The target is a DUF2141 domain-containing protein from the Bacteroidota/Chlorobiota group.

Target sequence: MKRQFLSILFLLFFVGVFSQTHSLTLEIKGCDNSGGNLMIAGFKGAKDFNKKENSAFNKSEKVENSTLKLSFHNIEEGDYAIAIYHDQNLDNKLNLNQIGIPIEGFGFSGNYSIFKRPKFKDCSFTIRNDTTIVINMHYLWN

Starting binder sequence: DLRPLAIVVIVGRRLVKRGDREEALRVLERAARKYGLPEDIFDEVESAIFDFDEDDEDDFEWQYYYFNQ

Predicted starting complex, target first:
């Protein structure tokens, strides 16, 4: 086999490694056991996260326990943030009370303040291999 | 129970928007004594009251608009 063919084979193998996808496992804790669904969306990069557009993955999951564990497969490497709300009354909305406080639960990845609007930089995490993250749900009015 | 803290944030922000920063601080300090807030929670609530972006929906309405598109 010529040297150039070996070099091309090495390059193709190396490029293949950079194109790998991974599994993401979420452990979602602190769910209120009031029924309904968790509405989960993951966003690649700040633009899509901040606008809540073009989710890279999403799932609706019935709430039956205070802790839910689920996985997404074939996730490209990159920086992601996850947004979750608990649709407790199944109207596909996060509802507010009369003074503007959410009556349904929410959560984001990362380390953010529950009293401020989350920014991507505070919620982001990097996927470079099979990854597990924990997300805590918060209920401001419950 | 997070309800009292959410209310303190709303009241504090409204006072700050009116220019009543001293009263906002008194509301926060009174809440801290009443509920025995740990230092990290006090700092988080203080930041939410005084260091918010005025262009954001500051009465937790941002959750409504973010999640309901």
């Amino acid at each position: 086999m010529k040297r150039q063919f070996l070099s091309i084979l090495f390059l193709l193998f190396f490029v293949g490694v950079f194109s790998q996808t991974h599994s993401l496992t979420l452990e979602i804790k602190g769910c209120d056991n009031s029924g309904g669904n968790l509405m989960i969306a993951g966003f690649k990069g700040a633009k899509d996260f901040n606008k809540k557009e073009n989710s890279a993955f999403n799932k609706s999951e019935k709430v039956e326990n205070s802790t839910l564990k689920l996985s997404f497969h074939n996730i490209e490497e990159g920086d992601y943030a996850i947004a979750i709300y608990h649709d407790q009354n199944l109207d596909n909305k996060l509802n507010l009370n009369q003074i503007g406080i959410p009556i349904e639960g929410f959560g984001f990845s990362g380390n953010y303040s529950i009293f401020k609007r989350p920014k991507f930089k505070d919620c982001s995490f990097t996927i470079r291999n099979d990854t597990t993250i924990v997300i805590n749900m918060h209920y401001l009015w419950n | 129970d997070l309800r009292p803290l959410a209310i303190v944030v709303i009241v504090g922000r409204r006072l700050v928007k009116r220019g009543d920063r001293e009263e906002a601080l008194r509301v926060l300090e009174r809440a801290a004594r009443k509920y025995g807030l740990p230092e990290d929670i006090f700092d988080e609530v203080e930041s939410a009251i005084f260091d918010f972006d005025e262009d954001d929906e500051d009465d937790f309405e941002w959750q409504y608009y973010y999640f309901n598109q």

All structures and effects described here are model predictions, and none has been tested by experiment.

The first variant, R3P/W62Y, is predicted to impair binding severely, and no reliable complex emerges. In the starting binder, Arg3 of helix 1 lies against target Trp141 and forms a main-chain hydrogen bond with Leu140. Binder Trp62, in helix 4, touches target Phe108 and the Lys116–Pro118 loop. Proline has no amide hydrogen and tyrosine offers a smaller ring, so either mutation could be responsible.

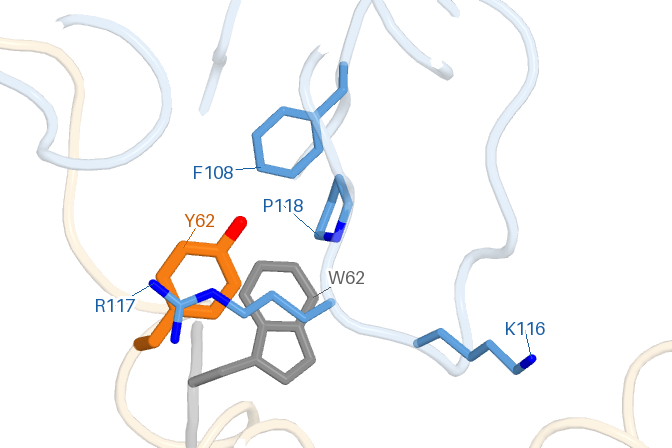
W62Y overlaid on the earlier pose near target Phe108, Lys116, Arg117 and Pro118, with the old side chain gray, the new one orange and target residues blue. Throughout, dashed lines are the polar contacts of just the one model drawn; the text follows the consensus of the predictions, so the two can differ.

S47W/W62F is strongly disfavored by the calculation and leaves the binding mode uncertain. Binder Ser47, in helix 3, normally hydrogen-bonds to target Lys116, a role that a bulky indole is unlikely to fill. Phenylalanine at 62 keeps an aromatic ring but gives up both surface area and a hydrogen-bond donor.

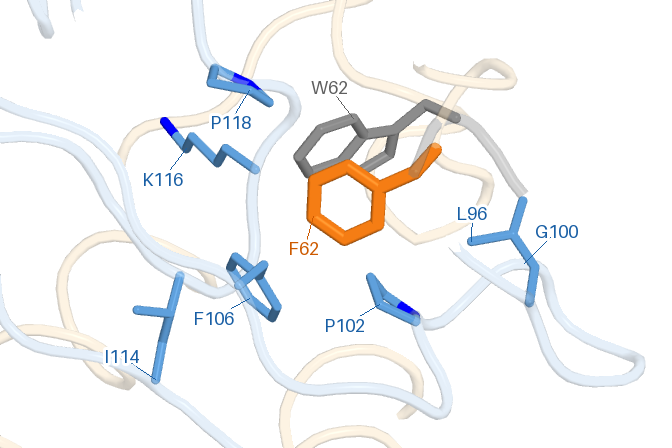
W62F with target Pro102, Phe106, Ile114, Lys116 and Pro118.

With R13L/F60Y, the modelled interaction gets much weaker and has no dependable geometry. Leucine cannot reproduce the hydrogen bond from binder Arg13 to the backbone of target Phe115. The binder's loop residue Phe60 sits among target Ile101, Pro102, Phe115 and Leu140, nonpolar surroundings that may accommodate an added hydroxyl poorly.

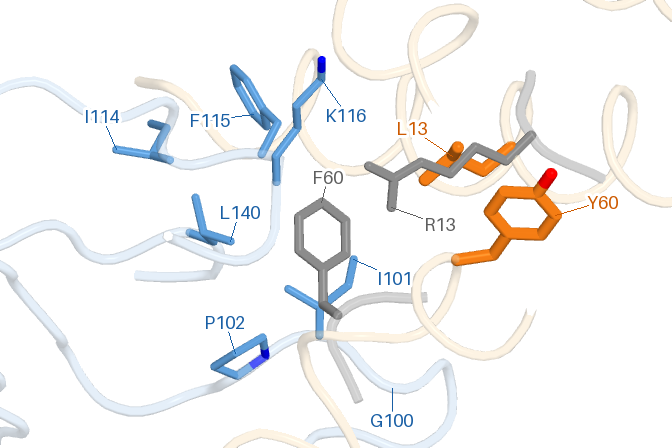
F60Y and R13L overlaid on the earlier pose, with target Ile101, Pro102, Phe115 and Leu140.

Y64F/F67K underperforms badly in silico, giving no credible arrangement of the chains. Binder Tyr64 rests against target Leu96, while Phe67 occupies a hydrophobic site formed by target Ala83, Ile84, Tyr85, Leu94, Phe106 and Phe108. Burying a lysine charge there is the likelier cause, although the mutations are not separated.

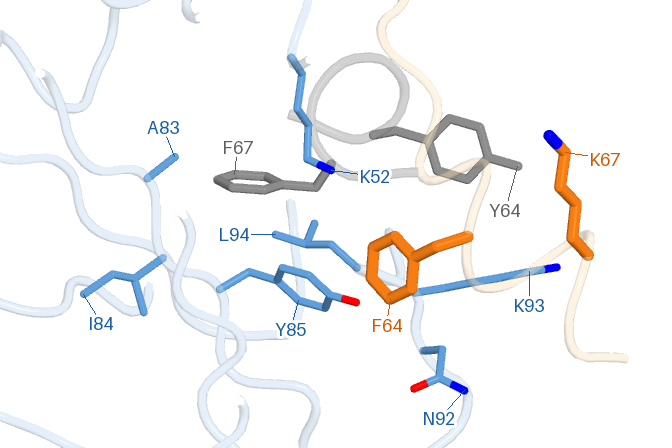
F67K and Y64F overlaid on the earlier pose, with target Ala83, Ile84, Tyr85 and Leu94.

W62Y/Q63Y brings a large predicted gain and becomes the parent sequence. Where binder Gln63 touches only target Pro102, Tyr63 also reaches Phe106, Phe108 and Pro118 and hydrogen-bonds to the Ile114 backbone. Binder Tyr62 gives up the tryptophan's contacts with target Phe108 and Lys116 but adds a hydrogen bond to Arg117. The two rings appear to share the site well, each combining nonpolar contact with a polar anchor. Tyrosine is therefore acceptable at 62, which suggests that the first variant suffers from its proline or from lacking Tyr63.

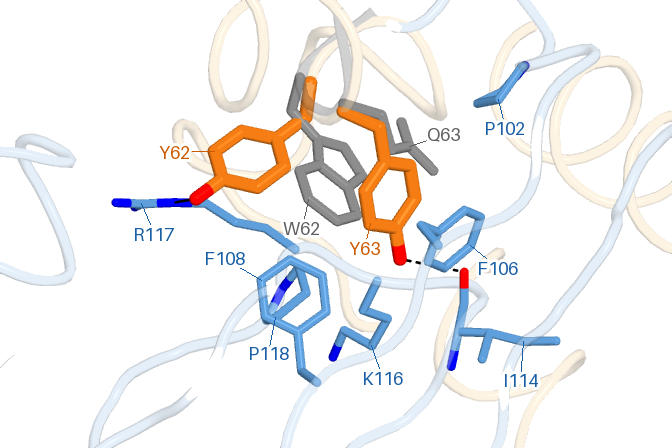
Q63Y and W62Y with target Pro102, Phe106, Phe108, Ile114, Arg117 and Pro118.

For L2M/N68Q, the calculation returns a large loss. Binder Met2 keeps the leucine's contact with target Leu140 and exchanges Ile114 for Phe115. Near the other terminus, binder Asn68 touches target Lys93 and hydrogen-bonds to the Leu94 backbone, whereas Gln68 makes no lasting contact. The extra methylene may carry the amide past its partner. Salt bridges from binder Asp55 also disappear.

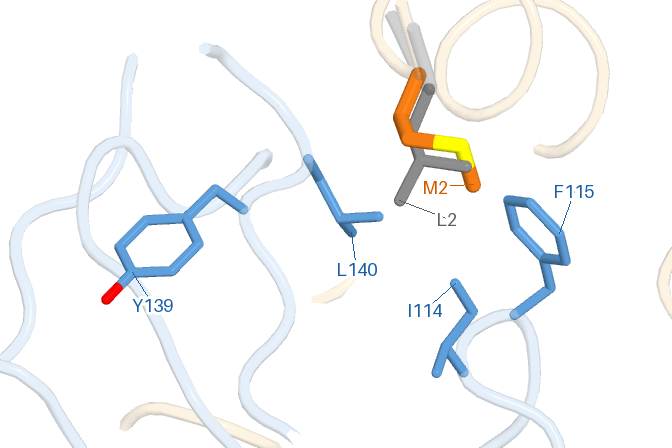
L2M with target Ile114, Phe115, Tyr139 and Leu140.

Y62W/Y63E greatly weakens the modelled interaction, and the binder's placement becomes unreliable. Tryptophan at 62 is compatible with the starting complex, so suspicion falls mainly on Glu63, which replaces a ring with a carboxylate beside target Pro102, Phe106 and Phe108.

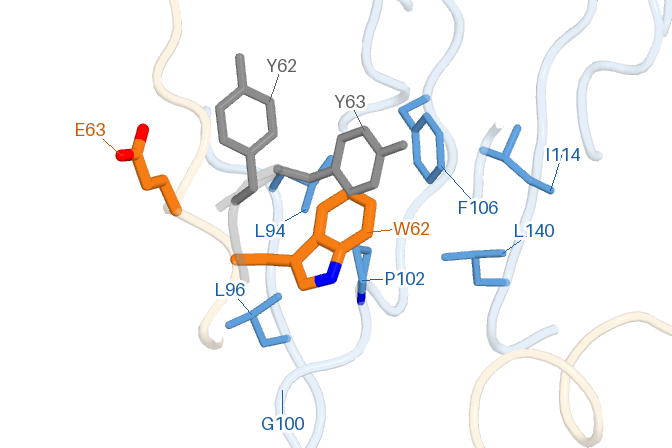
Y63E and Y62W overlaid on the earlier pose, with target Pro102, Phe106 and Ile114.

A steep predicted loss follows Y63V/F67R, with no well-defined complex. Both binder rings that contact target Phe106 and Phe108 are removed. Valine is probably too short to span the Tyr63 site and cannot hydrogen-bond through its side chain, while arginine brings charge into the hydrophobic site of Phe67.

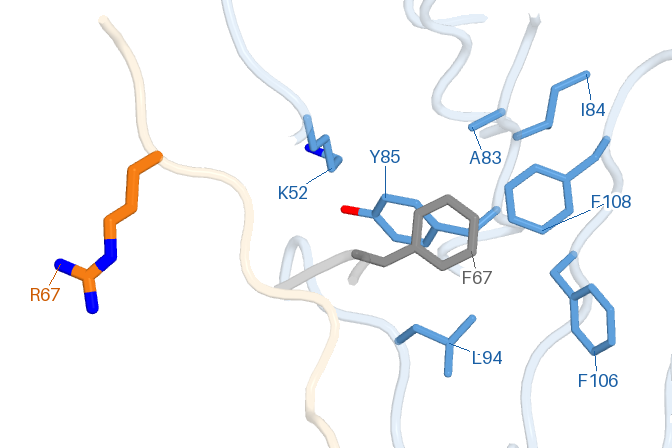
F67R overlaid on the earlier pose, with target Ala83, Tyr85, Leu94, Phe106 and Phe108.

I10K/E44I is heavily disfavored by the calculation. Binder Lys10 still touches target Ile101 and adds a hydrogen bond to the Ile99 backbone, and binder Ile44 touches Phe115 as the glutamate does. The damage may be indirect: binder Leu5 and Val45 lose target Phe115, and Ser47 loses its hydrogen bond to Lys116, suggesting that helices 1 and 3 sit less well.

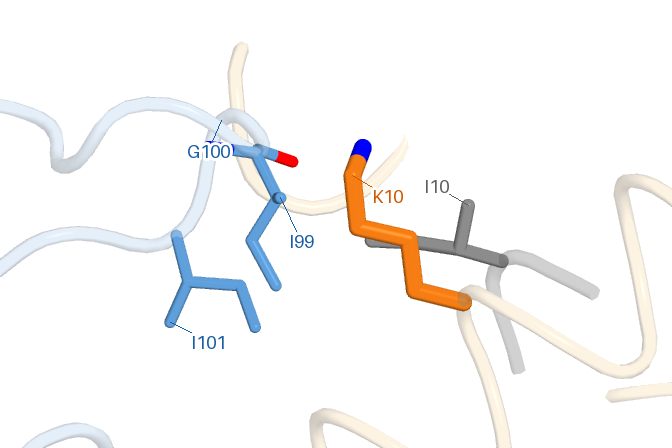
I10K with target Ile99, Gly100 and Ile101.

D59S/Y66F is predicted to improve binding and is carried forward. In the binder loop, Asp59 has no steady partner, but the smaller, neutral Ser59 approaches target Gly100 and hydrogen-bonds to the backbone of Ile99 and Gly100. Binder Phe66 loses the tyrosine's hydrogen bond to the target Phe49 backbone, yet keeps its contacts with Phe49, Lys52, Ala83 and Phe108 and adds Phe43. A plain ring may suit this largely nonpolar site, though either mutation could supply the gain.

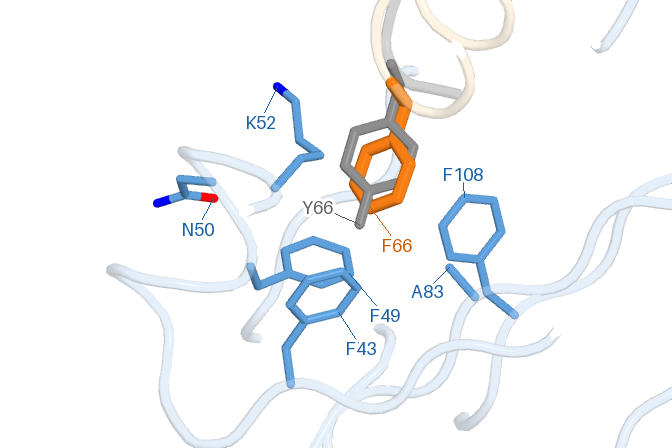
Y66F with target Phe43, Phe49, Lys52, Ala83 and Phe108.

V45I/E57Y outperforms the parent sequence in silico and replaces it. Like valine, binder Ile45 in helix 3 meets target Phe115, and its extra carbon may fill the space better. Binder Tyr57 only grazes target Arg117, where the glutamate has no stable contact. Binder Tyr62 gains a hydrogen bond to the Arg117 backbone while Ser59 loses its hydrogen bonds, so the contacts give no clear explanation.

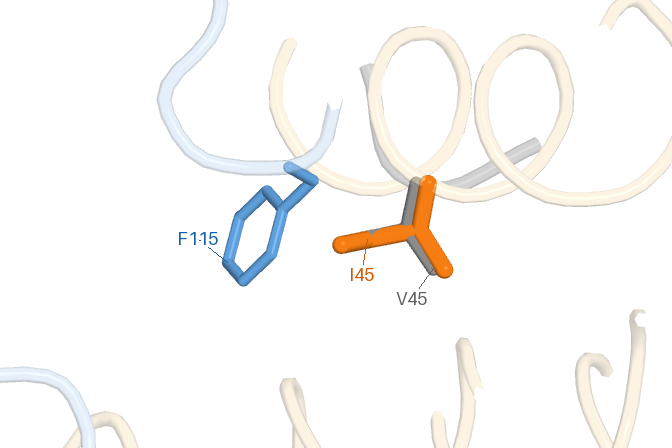
V45I with target Phe115.

The modelled interaction gets far weaker with L5N/Q69N. Binder Leu5 lies against target Phe115, which the polar Asn5 scarcely reaches. Terminal Gln69 only brushes target Lys51 and Lys52, so Asn69 has little to lose. Poorer hydrophobic cover of Phe115 is the more plausible cause, and helix 3 also sheds contacts with target Ser113 and Lys116.

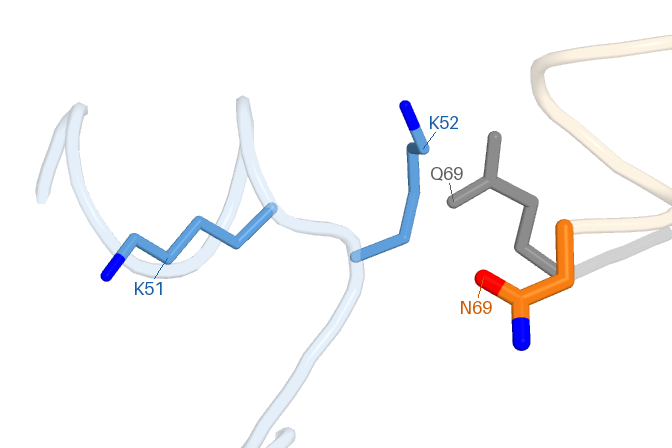
Q69N with target Lys51 and Lys52.

E44D/S47E leaves predicted binding essentially unchanged, and the parent sequence stays. Binder Asp44 preserves the hydrogen bond to target Ser113 but no longer touches Phe115. Binder Glu47 replaces the serine's hydrogen bond to target Lys116 with a salt bridge. The changes may offset each other, or each may matter little.

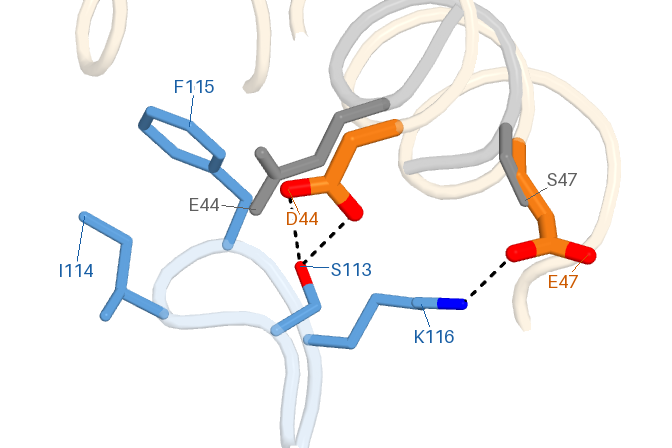
E44D and S47E with target Ser113, Phe115 and Lys116.

S59K/F67L is predicted to impair binding sharply, and no trustworthy complex forms. Lysine may crowd the approach of binder position 59 to target Gly100. Leucine keeps binder position 67 hydrophobic but lacks the broad ring that spans target Tyr85, Phe106 and Phe108. Shape may thus matter there too, although Lys59 confounds the comparison.

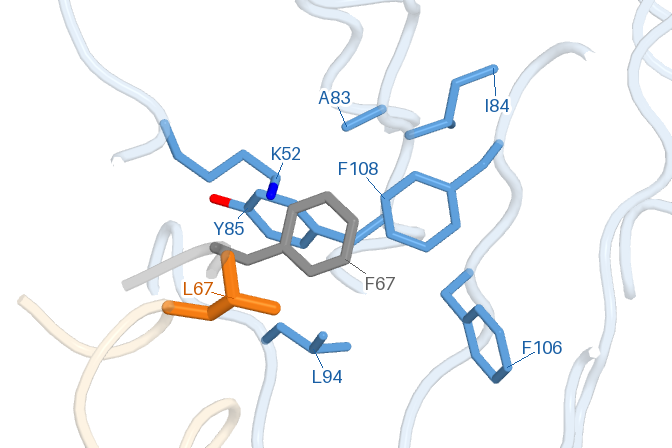
F67L with target Ala83, Tyr85, Leu94, Phe106 and Phe108.

The calculation is indifferent to V27I/E54P, which is not adopted. Binder position 27 in helix 2 and position 54 in the loop make no persistent target contact before or after mutation, consistent with the neutral result.

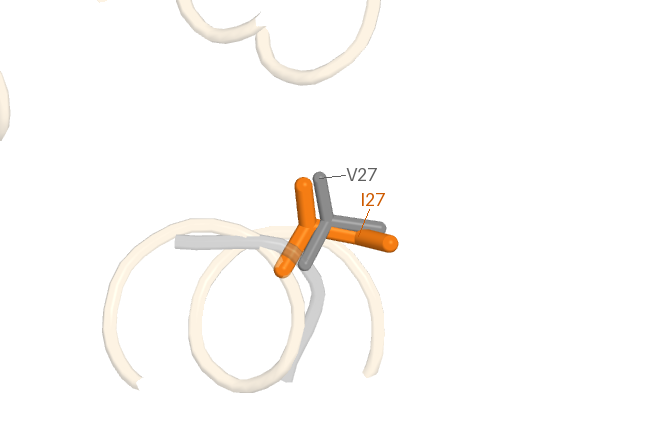
V27I, with no target residue close enough to be drawn.

V9F/Y63M produces a large predicted loss. Binder Met63 retains contact with target Phe106 and Phe108, but loses Pro102, Pro118 and the tyrosine's hydrogen bonds to the Ile114 and Lys116 backbone. Hydrophobicity alone seems insufficient here. Binder Phe9 still touches target Phe115, but its bulk may also contribute, since nearby Arg13 loses its hydrogen bond to that residue.

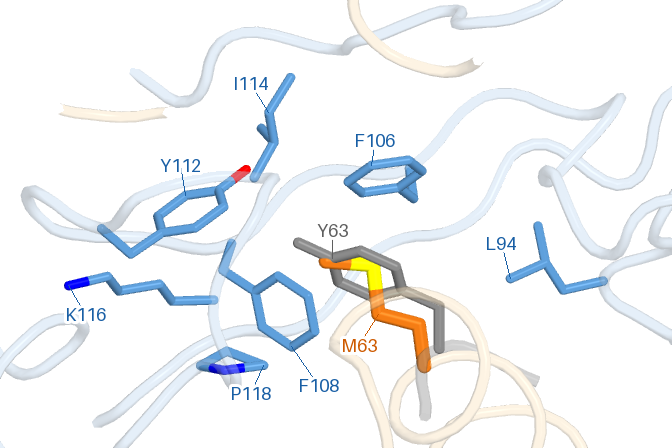
Y63M with target Phe106, Phe108, Ile114, Lys116 and Pro118.

R3Q/Y62W underperforms the parent sequence in silico. Binder Gln3 keeps the arginine's contacts with target Leu140 and Trp141, although Ile7 loses Trp141. Binder Trp62 still lies along the Phe115–Pro118 loop but lacks the tyrosine's hydrogen bonds to the target Phe115 and Arg117 backbone, and neighboring Tyr63 loses its bond to Lys116. This points to a polar advantage for Tyr62, without excluding a cost from Gln3.

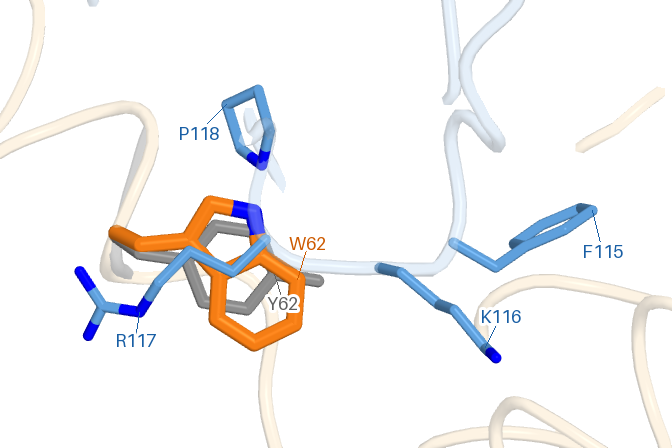
Y62W with target Phe115, Lys116, Arg117 and Pro118.

With I7R/Y64F, predicted binding deteriorates greatly and the complex is poorly defined. Arginine replaces the nonpolar binder side chain that meets target Trp141, while Phe64 removes a hydroxyl beside target Leu96. Y64F appears only alongside a newly introduced charge, so its own effect is unresolved.

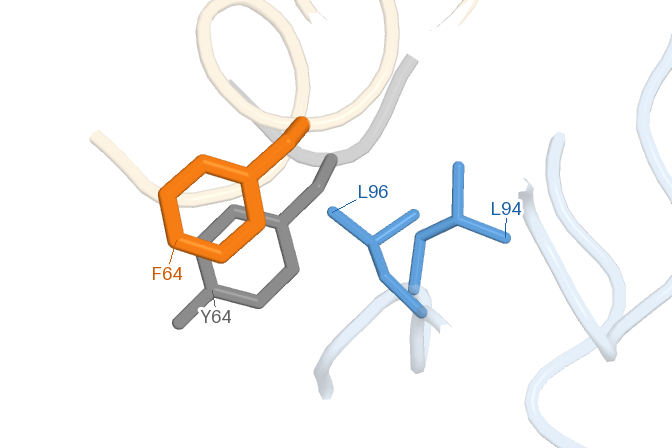
Y64F with target Leu94 and Leu96.

The best design overall carries V45I/E57Y/D59S/W62Y/Q63Y/Y66F. It is predicted to bind far better than the starting binder, with a confidently modelled interface.

Final binder sequence: DLRPLAIVVIVGRRLVKRGDREEALRVLERAARKYGLPEDIFDEIESAIFDFDEDDYDSFEYYYYFFNQ

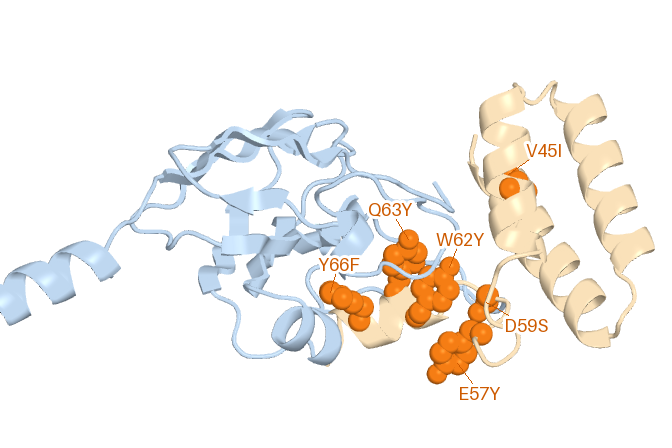
The final complex, with the target pale blue, the binder pale orange and side chains that differ from the start shown as orange spheres.

For this target, the predictions favor an aromatic cluster in and just before binder helix 4. Phe66 and Phe67 cover the hydrophobic surface around target Ala83 and Phe108, and Phe60 meets Ile101, Pro102, Phe115 and Leu140. Tyrosines are preferred at binder positions 62 and 63, where they both cover the target's Ile114–Pro118 loop and hydrogen-bond to its backbone.

Around this core, the models favor aliphatic binder residues at 5, 9 and 45 against target Phe115, at 10 against Ile101 and at 7 against Trp141. They retain Arg13 and Asn68 as partners for the target backbone and a small Ser59 beside target Gly100. Binder positions 44 and 47 accept polar alternatives that preserve bonds to target Ser113 and Lys116.

Although every comparison involves paired mutations, the pattern argues against charged or polar residues at the hydrophobic contacts, against proline at binder position 3, and above all against losing the rings at 63 and 67.